Student: The target is a bacterial SiaC family regulatory phosphoprotein domain-containing protein. Its site sets an acidic helix beside one bearing small polar groups, a lysine and a leucine. How can a 63-residue minibinder satisfy such mixed chemistry?

The target sequence: MDNLIIEATRSSPAIQFDADRHYLSICGESYPENAAAFYAPVFAWLKAFLAGLNDPATAVQVNLEIRYLNSSSTKVMLNFLDLLEQAAQDGKQIRVHWFYDPDNEAVLECGQDFSEELQALTFKLVEKG

The starting binder: NNGIRVTKEQIYAVLRILNAIEAIVEAAKARGEEEEARRFQAIYDRLEEVFFRMIDIRRAQRQ

Structure prediction before any mutation:
């Protein structure tokens, strides 16, 4: 399947999803005017990628370095992580790294909140620097 | 601030309702039931505004 590459803007993150390398990255700030529209291709790609992930030994690395999330993007991230959690419960090996700047307490707390609801998905808070 | 407290459990409960309504909208569209899809979409949109407000309130609760 094709990779998904979306360039960052001031209000939306860079998306770099590499199917062949099993590497998914979201990086930047997220407050797009229409979060549903911006993230629709991201969810479509992720669902297709997970459905095609047949080898249970293949590990997927997901790097999330989001310096700011508005409320609509928080909804998106909750649903994004729910899809990964479901795949992990189905036996797929998925690791999520949530990157935070030690000076950015809001992002750290956001990652802590997300991690509390995850059971099968490996979710690690990673301090930058 | 305004004294309203929003818990994480309440946020997830509303999120699950939003997702269920979205599934109803998509099922109605798949059956060609456009009026029913519009009715549920309107309910979704109003509840989504409540959800965003809940997120904002919870952020204001943190240090």
């Amino acid at each position: 399947m094709d990779n998904l590459i979306i360039e960052a803007t001031r209000s939306s993150p860079a998306i770099q999803f590499d199917a062949d390398r099993h590497y998914l990255s979201i990086c930047g700030e997220s407050y797009p005017e229409n979060a549903a529209a911006f993230y629709a291709p991201v969810f479509a790609w992720l669902k297709a990628f997970l459905a095609g992930l047949n080898d249970p030994a293949t590990a997927v690395q997901v790097n999330l370095e989001i310096r700011y999330l508005n409320s609509s993007s928080t909804k998106v991230m909750l649903n994004f992580l729910d899809l990964l959690e479901q795949a992990a419960q189905d036996g797929k090996q998925i690791r999520v790294h949530w990157f935070y700047d030690p000076d950015n307490e809001a992002v750290l707390e956001c990652g802590q909140d997300f991690s509390e609801e995850l059971q099968a998905l490996t979710f690690k808070l990673v301090e930058k620097g | 601030n305004n004294g309203i407290r929003v818990t994480k459990e309440q946020i997830y409960a509303v999120l699950r309702i939003l997702n269920a309504i979205e599934a109803i909208v998509e099922a109605a569209k798949a059956r060609g039931e456009e009026e029913e899809a519009r009715r549920f979409q309107a309910i979704y949109d109003r509840l989504e505004e409540v959800f965003f407000r809940m997120i904002d309130i919870r952020r204001a609760q943190r240090q």

Tutor: Every structure and binding effect here is predicted by computation, with nothing measured in a laboratory. The binder starts with two helices against the site. Its K8, R58 and R62 pair with the target's acidic D113, E116 and E117. Binder L15, F51, F52, Y44 and E48 surround target K75, while binder N19 hydrogen-bonds to target N79. Each candidate is compared with the template, the best design so far.

Student: Binder Y12 lies against target L78 and E117, and R62, in the binder's tail, pairs with target D113. What do Y12R and R62K do?

Tutor: The modelled interface improves, and this becomes the template. R12 forms salt bridges with target D82 and E117, while K62 keeps D113 and reaches target E109. A cation between acids plausibly helps, though neither substitution is tested alone.

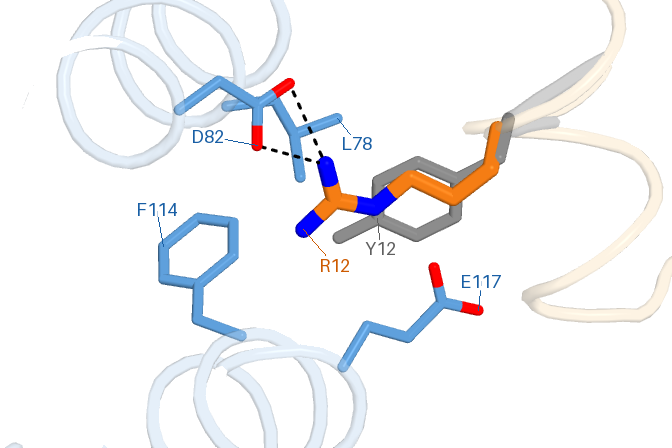
Y12R beside target L78, D82, F114 and E117, with the old side chain gray, the new one orange and target residues blue. Each close-up shows one of several predicted models, with close polar atoms joined by dashes; only those that persist from model to model count as bonds in the text.

Student: L18, on the binder's first helix, only grazes target K75. What about L18Q?

Tutor: Predicted binding is much weaker. Glutamine hydrogen-bonds to K75, and other contacts appear, while binder I55 loses target T74. These shifts don't explain so large a drop.

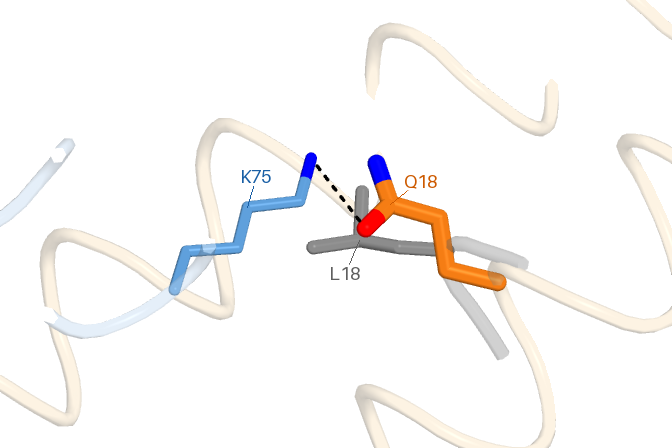
L18Q beside target K75.

Student: On the binder's second helix, F51 rests on target K75, and F52 covers target S71, S72 and K75. How do F51L and F52R fare?

Tutor: The pair is predicted to destabilize the complex greatly, and the binder cannot be placed reliably. Arginine near K75 may be repelled, but this candidate cannot separate the two substitutions.

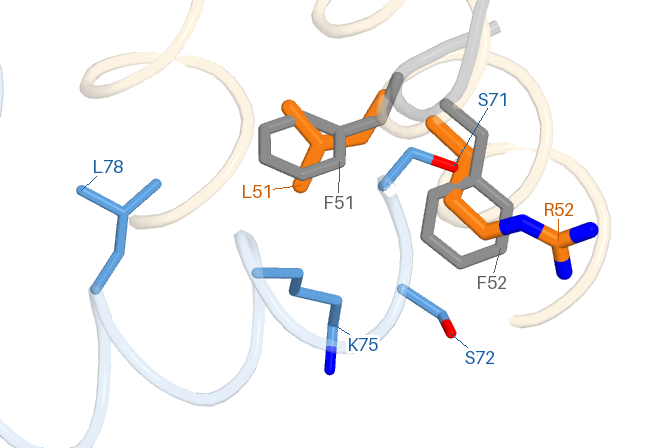
F51L and F52R with target S71, S72, K75 and L78.

Student: Further along, binder I55 sits against target S71 and T74, and R58 pairs with target D113. What happens with I55Q and R58K?

Tutor: The modelled interface deteriorates sharply. Both new side chains make only glancing contact, and binder K8 and F52 lose target E116 and K75 respectively. Giving up a branched hydrocarbon, shortening the cation's reach, or both could be responsible.

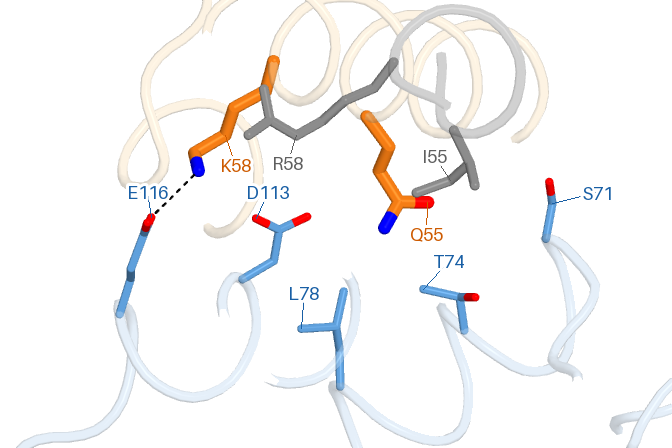
I55Q and R58K with target S71, T74, L78, D113 and E116.

Student: What if binder L18, at the fringe of target K75, becomes aromatic through L18Y?

Tutor: This is expected to be a far weaker binder. No dependable bound arrangement emerges, so I can only suggest that the position accommodates a bulky, polar-tipped ring poorly.

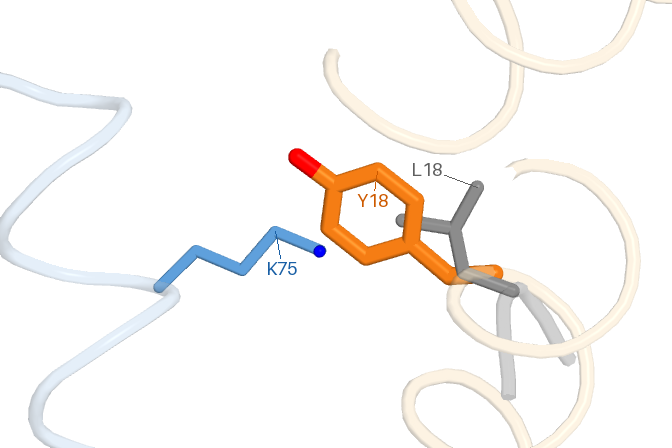
L18Y beside target K75.

Student: Binder E9 lies near the like-charged target E117, and F51 contacts target K75. What about E9H with F51Y?

Tutor: The predicted effect is strongly negative, and the binder's position becomes uncertain. Any relief of charge repulsion is apparently outweighed, perhaps by the cost of burying a hydroxyl, though either substitution could be at fault.

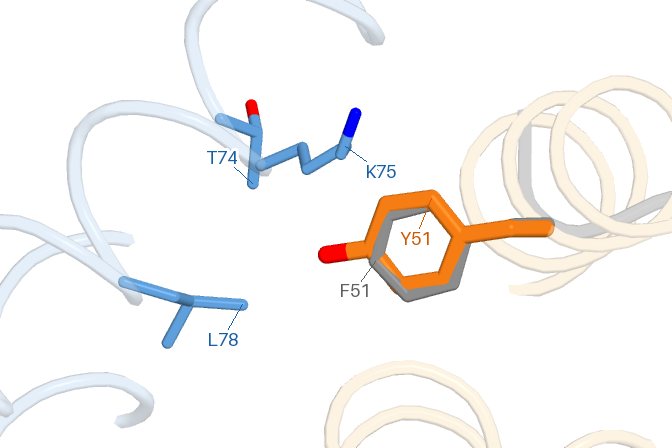
F51Y with target T74, K75 and L78.

Student: Binder I55 meets target S71 and T74, while R59 touches target N70 and hydrogen-bonds to T74 and the L69 backbone. What follows from I55H and R59S?

Tutor: Predicted binding is far weaker. Histidine hydrogen-bonds to S71 and T74, but serine makes no lasting contact, and binder F52 loses target K75. New hydrogen bonds often just replace bonds to water, so they may not repay these losses.

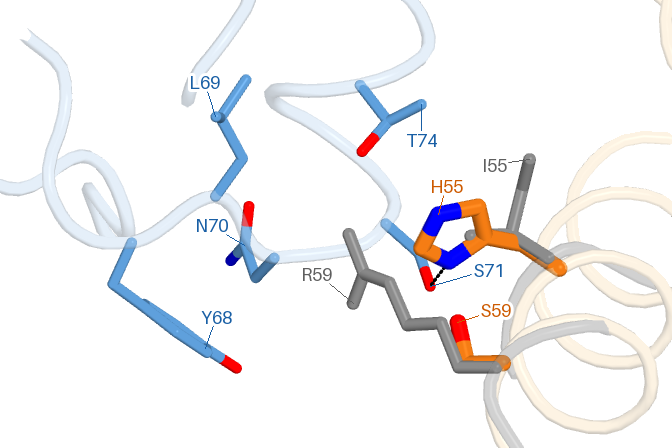
I55H and R59S with target Y68, L69, N70, S71 and T74.

Student: And F52S alone, replacing the binder's ring over target S71, S72 and K75?

Tutor: The modelled interface deteriorates. Serine merely brushes S71, and the salt bridge from binder R58 to target D113 disappears. The ring probably supplies a broad nonpolar surface that serine cannot match.

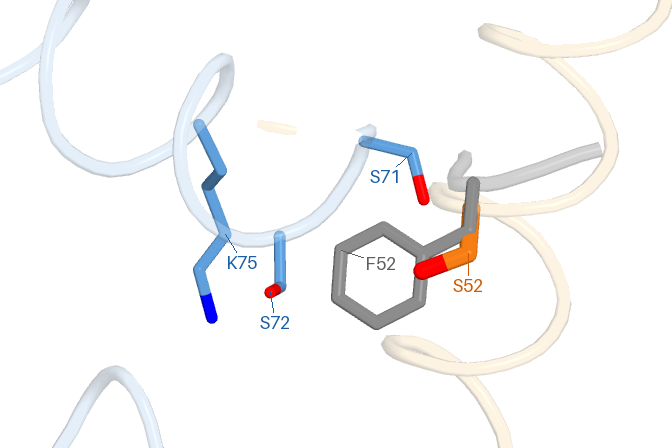
F52S with target S71, S72 and K75.

Student: Its neighbour, binder F51, leans on target K75. What does F51L do by itself?

Tutor: It is predicted to stabilize the complex, and joins the template. Leucine keeps the K75 contact, so the reason is not evident, though it may fit the lysine's hydrocarbon stem better. This also points to F52R as the trouble in the earlier pair.

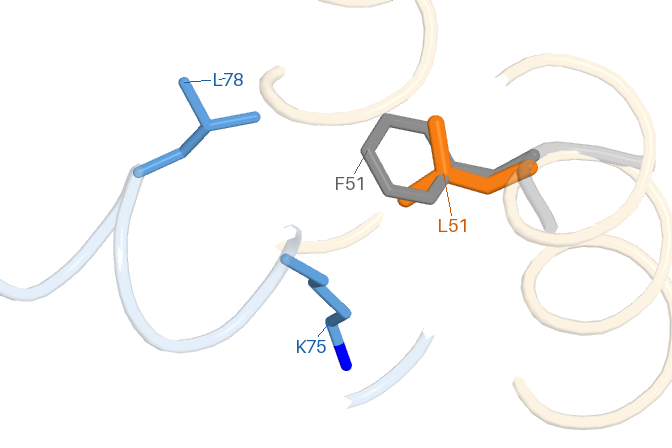
F51L with target K75 and L78.

Student: Binder L18 skims target K75, and R59 now hydrogen-bonds to target T74 and the backbone of L69 and N70. How about L18V with R59Y?

Tutor: This is expected to be a stronger binder, and both substitutions carry forward. V18 stays peripheral, whereas Y59 lies against target E109, C110 and D113, hydrogen-bonding to D113. Binder I55 gains target K75, although K62 loses its salt bridge. The ring's new seat on the acidic helix is an appealing explanation, but valine may contribute too.

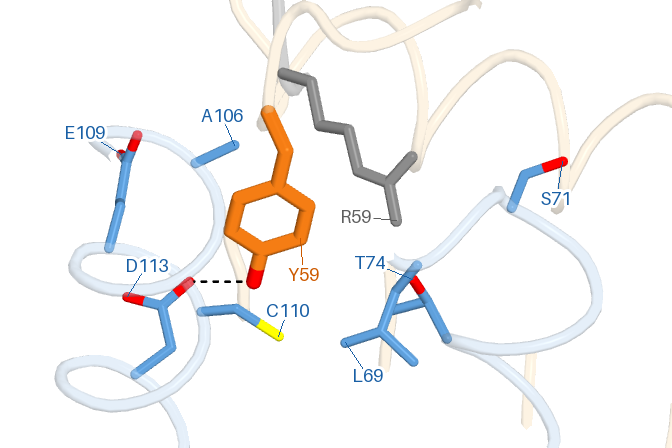
R59Y with target L69, T74, E109, C110 and D113.

Student: Binder R58 forms a salt bridge with target D113. What does R58Y bring?

Tutor: Predicted binding is about the same, so the template stays. Tyrosine rests against D113 and hydrogen-bonds to it, while binder K8 and K62 take up salt bridges with that acid, possibly compensating for the missing charge.

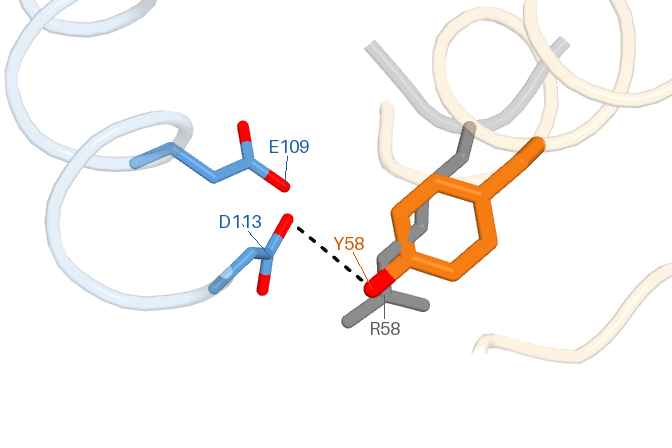
R58Y with target E109 and D113.

Student: Suppose R58Y, at that D113 contact, comes with F52D, where the binder covers target S71, S72 and K75?

Tutor: The predicted effect is severely negative, with no trustworthy placement of the binder. Since R58Y alone is neutral, F52D is the likely cause. Aspartate removes the nonpolar cover and is costly to strip of water, even near a lysine.

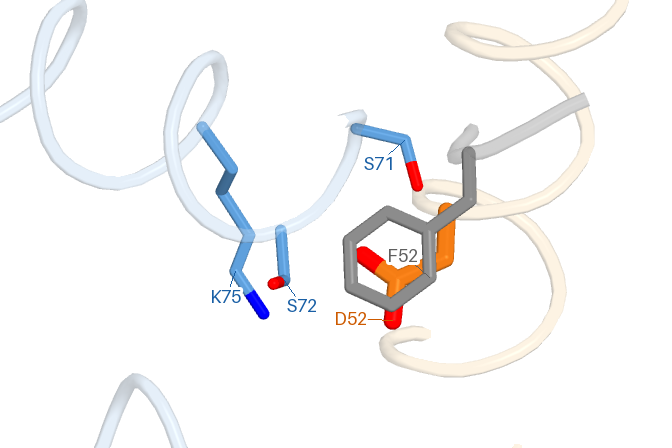
F52D with target S71, S72 and K75.

Student: Binder I55 now touches target S71, T74 and K75, and R58 still pairs with target D113. What of I55F and R58Q?

Tutor: The modelled interface deteriorates markedly. Phenylalanine keeps those contacts and adds target L78, and glutamine hydrogen-bonds to D113. However, binder R12 loses target D82, and Y59 loses target E109. The larger ring may shift the binder, although its effect isn't isolated.

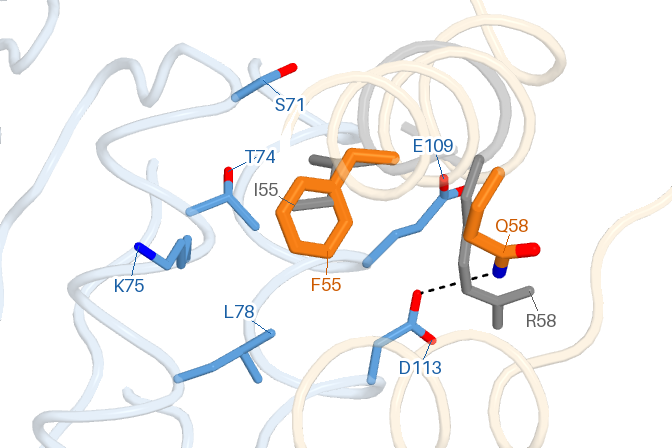
I55F and R58Q with target S71, T74, K75, L78, E109 and D113.

Student: Binder K8 lies along target D113, E116 and E117, pairing with E116, and R12 bridges target D82 and E117. What do K8E and R12M give?

Tutor: They are predicted to destabilize the complex severely, leaving its geometry unresolved. Removing both cations and adding an acid probably turns attraction to this acidic patch into repulsion.

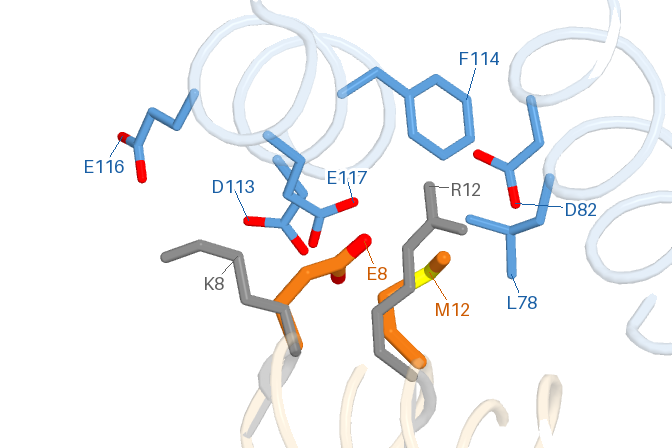
K8E and R12M, overlaid on the template's pose, with target D82, D113, E116 and E117.

Student: What about K8M, facing those same acids, with D56A, where the binder hardly reaches target S71?

Tutor: The predicted effect is neutral, and neither is kept. Methionine contacts target L78 and D113, and alanine stays marginal. Binder R12 exchanges its D82 salt bridge for hydrogen bonds to the backbone of target D113 and F114. These new contacts may offset the lost charge pairs.

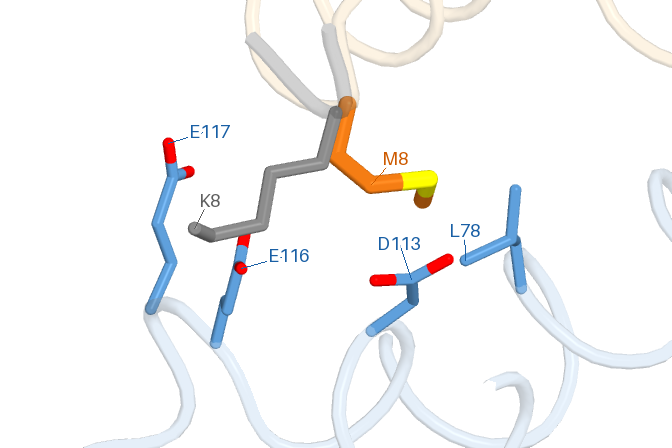
K8M with target L78, D113, E116 and E117.

Student: Binder A27 has no regular partner on the target, whereas R58 has D113. How do A27D and R58Y fare?

Tutor: The modelled interface is about as good as before, and the template stands. Y58 again meets and hydrogen-bonds to D113, while D27 remains unengaged, which probably explains the resemblance to R58Y alone.

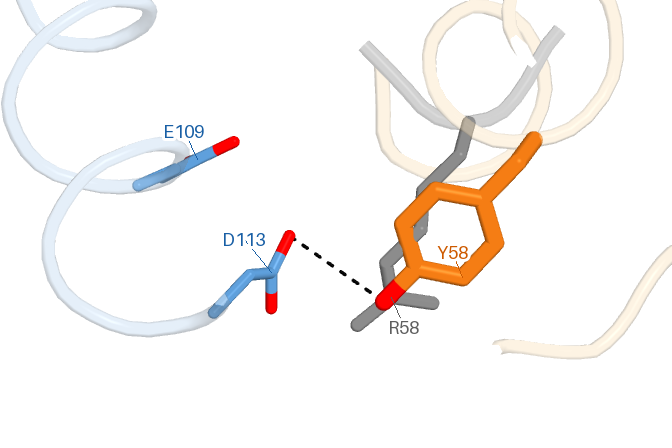
R58Y with target E109 and D113.

Student: Take K8R with I55Q, where binder K8 adjoins target D113, E116 and E117, and I55 adjoins target S71, T74 and K75. What happens?

Tutor: This is expected to be a much weaker binder, with no credible bound structure to inspect. I55Q appears in an earlier unfavourable pair, so lost hydrophobic contact is my suspicion, but K8R cannot be cleared.

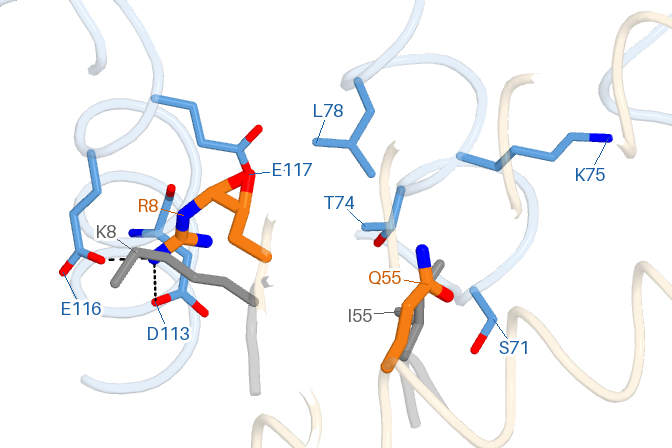
K8R and I55Q with target S71, T74, K75, D113, E116 and E117.

Student: In the binder's tail, Q61 touches target Y68 and A106. What does Q61V do?

Tutor: Predicted binding is essentially unchanged, and the template keeps glutamine. Valine makes no persistent contact, while binder Y59 gains target T74. The tail contact seems dispensable.

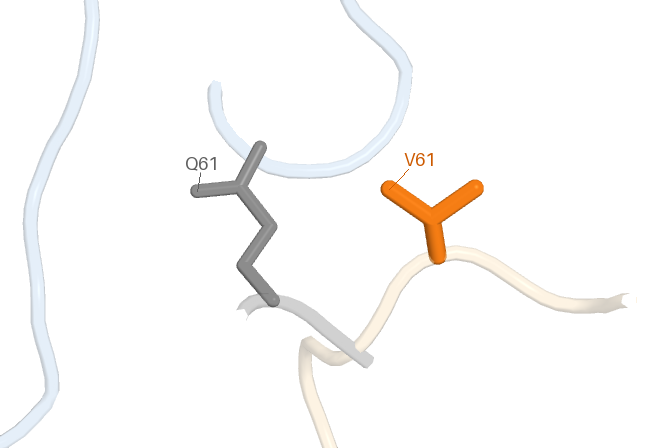
Q61V, with the old binder overlaid on the new pose and no target residue near enough to draw.

Student: And Q61M, at that same contact with target Y68 and A106?

Tutor: The predicted effect is negligible, so it isn't adopted. Methionine reaches target Y68, L69, A106 and C110, and binder Q63 meets target Y31 and Y68. Ordering a flexible tail may cost as much as these contacts return.

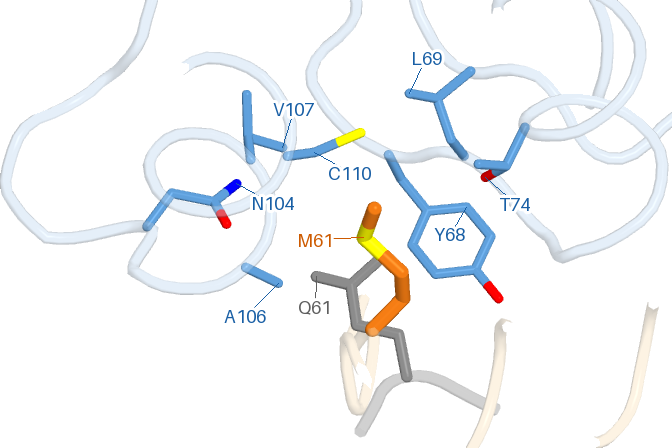
Q61M with target Y68, L69, A106 and C110.

Student: Which design is best overall?

Tutor: The one carrying Y12R, L18V, F51L, R59Y and R62K. Its predicted binding is far stronger than the starting design's, and its interface is modelled with confidence.

Its sequence: NNGIRVTKEQIRAVLRIVNAIEAIVEAAKARGEEEEARRFQAIYDRLEEVLFRMIDIRYAQKQ

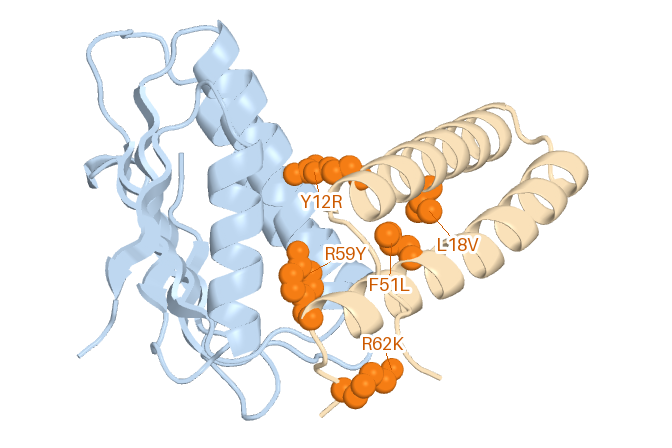
The final complex, with the target pale blue, the binder pale orange and side chains that differ from the start as orange spheres.

Student: So what does this target want from a binder?

Tutor: The predictions favor nonpolar cover around target K75 and its neighbours, from binder L15, leucine at 51, phenylalanine at 52 and isoleucine at 55. Binder N19, Y44 and E48 add polar contacts, though no candidate tests them. Toward the target's acids, they favor arginine at binder position 12 and tyrosine at 59, each supported only as part of a pair. Position 58 accepts arginine or tyrosine against target D113, position 8 appears to accept lysine or methionine, and 61 is permissive.

They disfavor serine or charged residues at 52, glutamine or tyrosine at 18, where valine or leucine serves, and an acid at 8 combined with loss of R12. Every candidate replacing I55 also fares poorly, though always with a second substitution. Extra contacts alone are a poor guide: the favored designs keep the hydrophobic centre intact while offering the acids cations and hydrogen-bond donors.